# Side-chain replacements in an antibody Fv against a Treponema helix-turn-helix domain-containing protein

The target was a helix-turn-helix domain-containing protein from Treponema: MAVQFFSSDEIAERANVSRSAVLKWACNNDVGFLGKGVRKTYVFTEEDYERFLKRPKPGKRAKTVDNS

Starting Fv, with the heavy chain (HC) and light chain (LC) each numbered sequentially: VH: QVQLQQSGPRLVRPSQTLSLTCAISGDSQTGSDVAWSWIRQSPSRGLEWLGRTFYLERWDNDYAVSVKSRITVNPDTSRNQFTLQLNSVTPEDTALYYCARAYFNGSGWKGIFDYWGQGTLVTVSS VL: QSALTQPASVSGSPGQSITISCTGTSSNIGKNDTVSWYQQHPDKAPKVLLYEVSKRASGVSSRFSGSKSGNTASLTISGLQAEDQADYHCSSGTVFTQPVFGGGTKLTVL

Every structure and binding effect here was a prediction model's best guess, and none was measured.

## Mutant 1: HC D60L

With HC D60L in CDR-H2, the binder was predicted to outperform the starting Fv. The starting Fv could not be placed reliably on the target, whereas the mutant docked with its leucine against target F5 and T45. A nonpolar side chain presumably suited that aromatic ring better than a carboxylate, which is costly to take out of water. This mutant became the parent sequence.

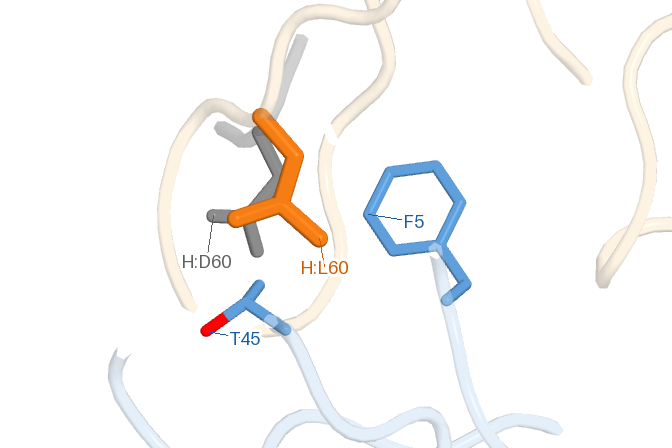
HC D60L beside target F5 and T45, with the old side chain gray, the new one orange and target residues blue. In every panel, a dashed line is a polar contact in that particular model; a bond that most other predictions lack is treated as absent in the text.

## Mutant 2: HC F54Y and HC L60Y

Introducing HC F54Y and L60Y into CDR-H2 sharply lowered the predicted affinity. Both old side chains had rested on target F5, with HC L60 also reaching T45, but the double tyrosine had no convincing binding mode. The space around target F5 may not have accommodated the extra bulk or hydroxyls, though neither replacement could be blamed individually. Both were dropped.

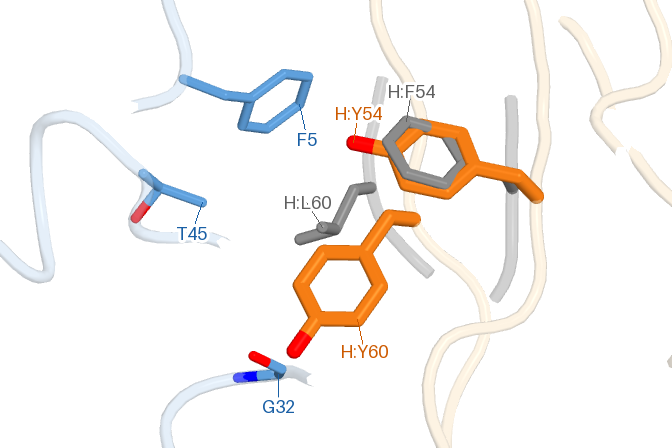
HC F54Y and L60Y with target F5, G32 and T45.

## Mutant 3: LC F96S

The computed outcome for LC F96S, compared with the parent sequence, was a large loss. This CDR-L3 phenylalanine had nestled among target F5, F6, S7, T41 and V43, and with serine the Fv no longer docked reliably. A small polar group probably could not fill the space left by the ring, and the phenylalanine stayed.

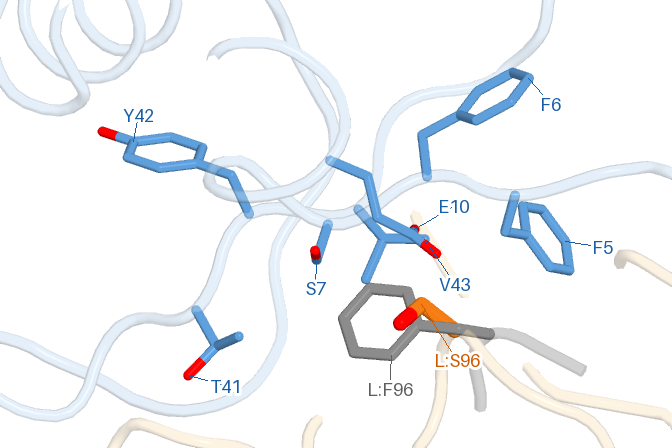
LC F96S with target F5, F6, S7, E10, T41, Y42 and V43.

## Mutant 4: HC E57K

The thing to know about HC E57K was that it strengthened the modelled interaction. The CDR-H2 glutamate had lain against target G32 and F33; lysine lay along D30, V31 and G32 and formed a salt bridge with D30. Removing a negative charge near that target aspartate was a plausible reason for the gain.

Contacts also shifted elsewhere. HC D33 gained a hydrogen bond to the target G35 backbone, the HC S107 backbone gained one to target T41, and HC F104 met target L34 as HC W109 left it. HC R58 lost its bonds to target D48 and the D30 backbone. The replacement was carried forward.

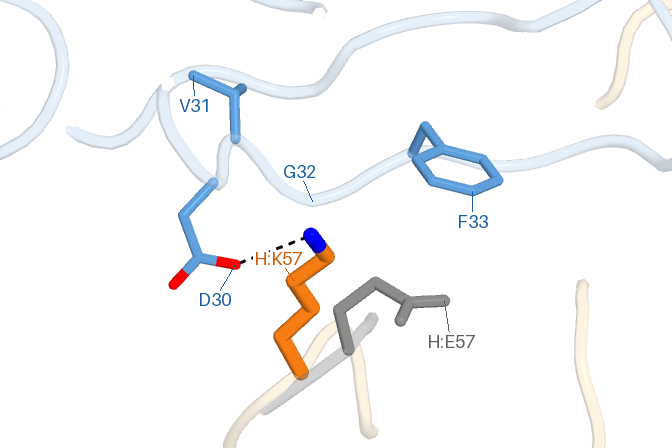
HC E57K with target D30, V31, G32 and F33.

## Mutant 5: HC L60D and HC N61Y

Going by the prediction, HC L60D with N61Y probably left the binder holding the target less tightly. The restored aspartate still touched target F5 but lost leucine's contact with T45. Next door in CDR-H2, asparagine and tyrosine alike only grazed target V3 and F5. Given mutant 1, losing the leucine was the likelier cause, although the tyrosine was never tested alone. Neither was kept.

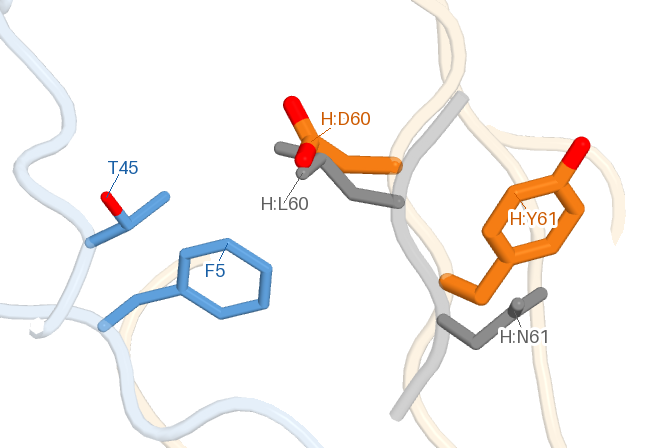
HC L60D and N61Y with target F5 and T45.

## Mutant 6: LC N32D

Grafting LC N32D onto the parent sequence left its predicted grip about the same. Neither residue made lasting contact from this CDR-L1 position, so the added charge presumably had little to act on. The parent sequence stood.

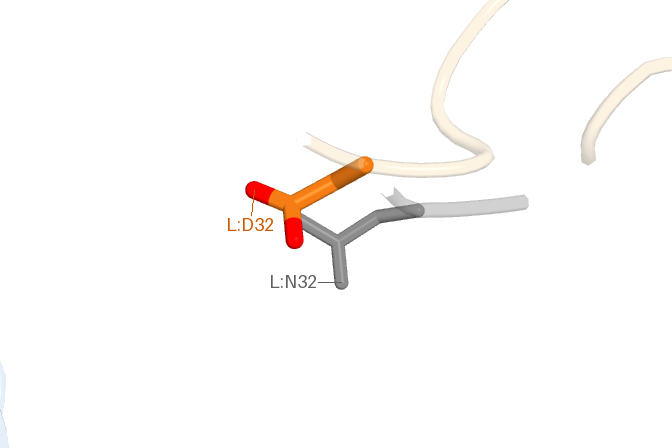
LC N32D, with no target residue near enough to draw.

## Mutant 7: HC Q29V and HC W109G

With HC Q29V and W109G, the binder outperformed the parent sequence in the model. HC position 29, in CDR-H1, had no consistent target contact before or after. In CDR-H3, the tryptophan had leaned on target T41, while glycine only brushed L34 and T41.

The backbones of HC G106 and G108 now hydrogen-bonded to target T41 in place of HC S107. Glycine may have let the loop settle differently, but an indirect contribution from the valine could not be excluded. Both replacements were carried forward.

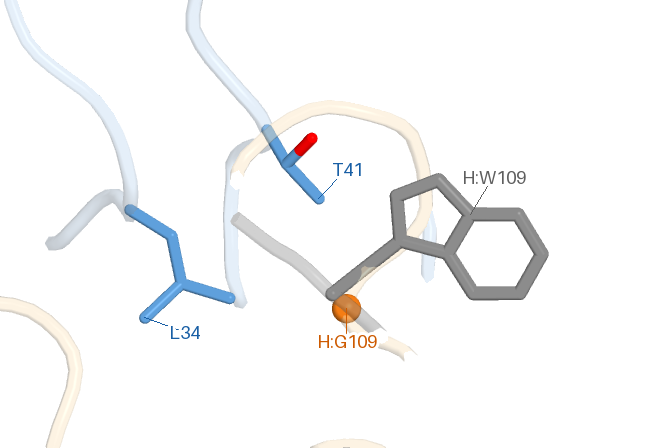
HC W109G with target L34 and T41.

## Mutant 8: HC R58K

Introducing HC R58K into CDR-H2 roughly preserved the predicted affinity. Arginine had made a hydrogen bond to target T45 and a salt bridge with D48, while lysine scarcely reached either. The HC G108 backbone bond to target T41 also disappeared. The contacts did not explain why these losses cost so little. Arginine was retained.

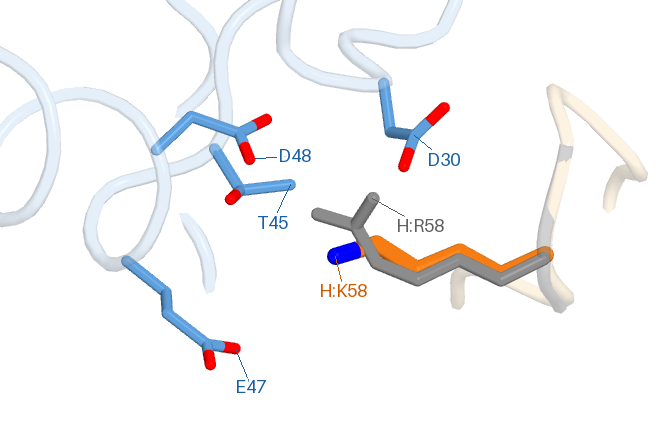
HC R58K with target D30, T45, E47 and D48.

## Mutant 9: HC G108T

Against the parent sequence, the computed outcome for HC G108T was a gain. Threonine gave up glycine's backbone hydrogen bond to target T41 and only skimmed that residue. However, the HC S107 backbone regained its bond to T41, HC L56 met target L34, and HC D62 met target Q4. The branched side chain may have restricted CDR-H3 to a shape that seated the whole Fv better. It joined the parent sequence.

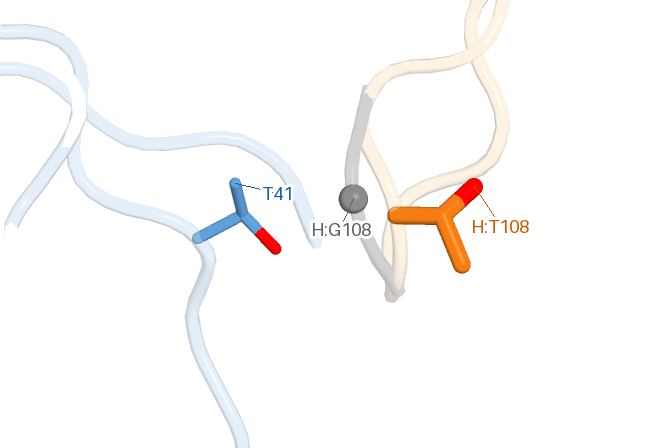
HC G108T with target T41.

## Mutant 10: LC N28D

The main point about LC N28D was that it left the modelled interaction about as strong. The CDR-L1 asparagine had touched target M1, and aspartate lost that contact, while HC R58 gained a hydrogen bond to the target D30 backbone. The terminal contact may have been worth little, or the changes may have cancelled. The replacement was not kept.

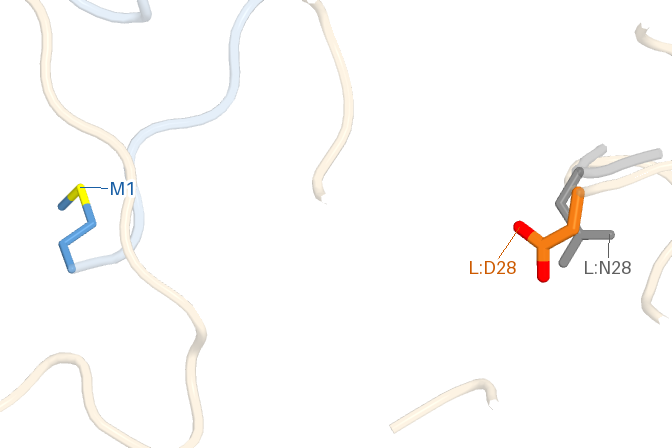
LC N28D with target M1.

## Mutant 11: HC K57L

By the model's estimate, HC K57L probably left binding just as tight. Leucine kept lysine's contacts with target D30 and G32 but lost F33 and the D30 salt bridge. The bridge therefore looked dispensable, suggesting that mutant 4 had benefited mainly from removing glutamate. Lysine stayed.

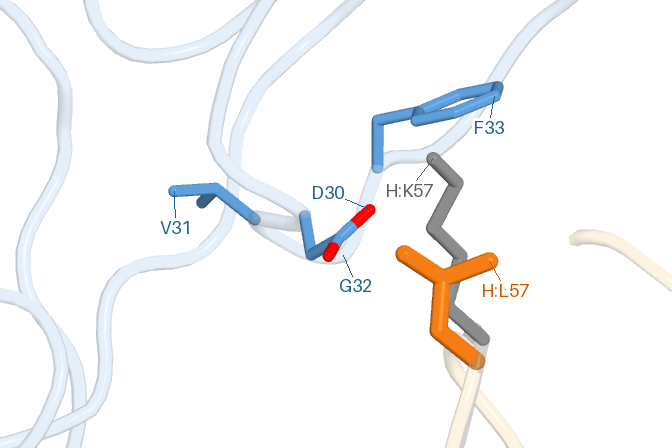
HC K57L with target D30, V31, G32 and F33.

## Mutant 12: HC R52K and HC G106D

Adding HC R52K and G106D to the parent sequence left its computed grip essentially unchanged. In CDR-H2, lysine lost arginine's faint contact with target F5. In CDR-H3, aspartate preserved the backbone bond to target T41 and added contacts with L34 and G35. Meanwhile, LC F96 came off target T41 and LC Q98 came off target Q4. Gains and losses may have balanced, and neither replacement was kept.

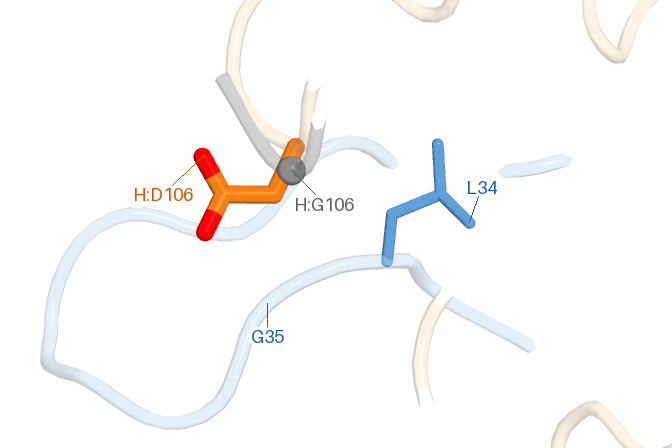
HC G106D with target L34 and G35.

## Mutant 13: HC R52F

With HC R52F, the binder was predicted to underperform the parent sequence. Phenylalanine pressed against target F5, which arginine had only brushed. But backbone-to-backbone hydrogen bonds vanished between LC F96 and target Q4 and F5, and between LC Q98 and target A2. The rigid ring may have nudged the target's N-terminal segment out of alignment with CDR-L3, costing more than the new packing returned. It was dropped.

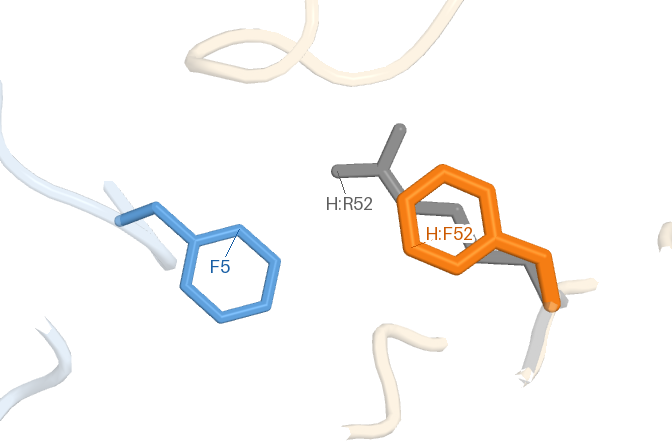
HC R52F with target F5.

## Mutant 14: HC D33N and LC F96Y

Introducing HC D33N and LC F96Y greatly lowered the predicted affinity, and the Fv docked differently. In CDR-H1, HC D33 had touched target L34 and bonded to the G35 backbone; asparagine instead touched target F5 and bonded to the V3 and F5 backbones.

LC F96 had paired with the target backbone at Q4 and F5, its ring among F5, F6, S7, T41 and V43. Tyrosine sat against target G32, F33 and V43 and bonded to the V43 backbone. Either conservative replacement might have upset the original arrangement, and both were discarded.

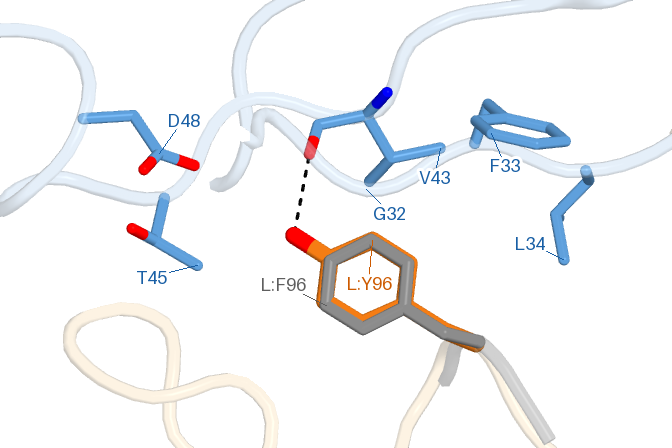
LC F96Y, with the old binder overlaid on the new pose, beside target G32, F33, L34, V43, T45 and D48.

## Mutant 15: HC R58K

The predicted outcome for HC R58K, against a parent sequence now carrying HC T108, was a wash. Lysine kept the salt bridge with target D48, lost the hydrogen bond to T45 and came near the like-charged target R51. LC Q98 also lost its backbone bond to target A2. Either basic residue apparently served here, and arginine stayed.

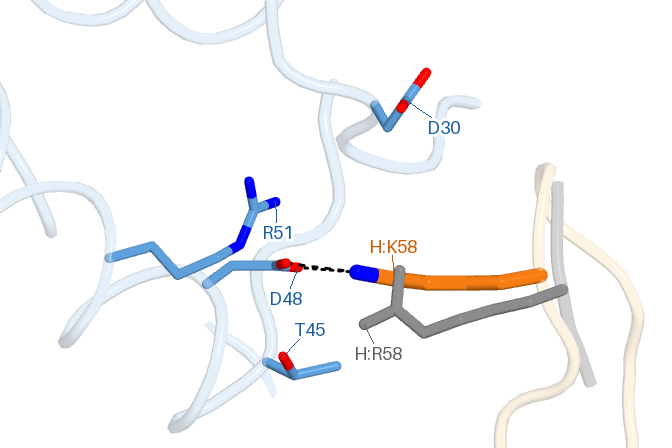
HC R58K with target D30, T45, D48 and R51.

## HC Q29V, E57K, D60L, G108T and W109G together

The best design was mutant 9, predicted to bind far better than the starting Fv and with a confidently modelled interface: VH: QVQLQQSGPRLVRPSQTLSLTCAISGDSVTGSDVAWSWIRQSPSRGLEWLGRTFYLKRWLNDYAVSVKSRITVNPDTSRNQFTLQLNSVTPEDTALYYCARAYFNGSTGKGIFDYWGQGTLVTVSS VL: QSALTQPASVSGSPGQSITISCTGTSSNIGKNDTVSWYQQHPDKAPKVLLYEVSKRASGVSSRFSGSKSGNTASLTISGLQAEDQADYHCSSGTVFTQPVFGGGTKLTVL

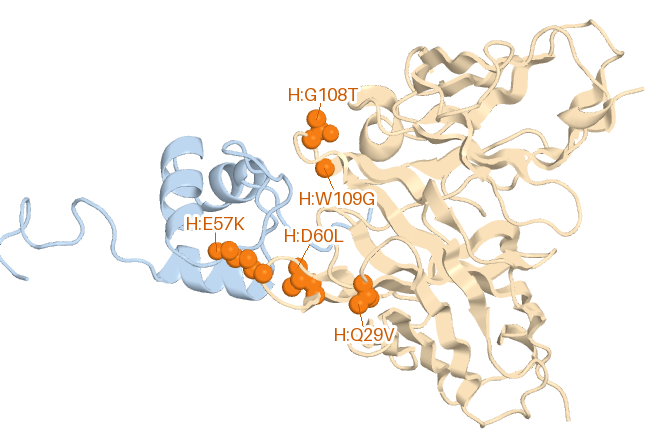
The final complex, with the target pale blue, the binder pale orange and side chains that differ from the start as orange spheres.

The predictions favored nonpolar packing around target F5, supplied by phenylalanines at LC 96 and HC 54 and leucine at HC 60, along with backbone pairing between CDR-L3 and target A2, Q4 and F5. HC L56, HC F104 and LC V95 covered a second patch around target L34, beside the bond from HC D33 to the target G35 backbone.

They also favored lysine or leucine at HC 57 and accepted either arginine or lysine at HC 58, near target D48. CDR-H3 held target T41 through its backbone and did best with HC T108 and G109, the latter tested only alongside HC V29.

The changes to avoid, by these predictions, were acidic residues at HC 57 or 60, serine at LC 96 and phenylalanine at HC 52, as well as the pairs HC F54Y with L60Y and HC D33N with LC F96Y.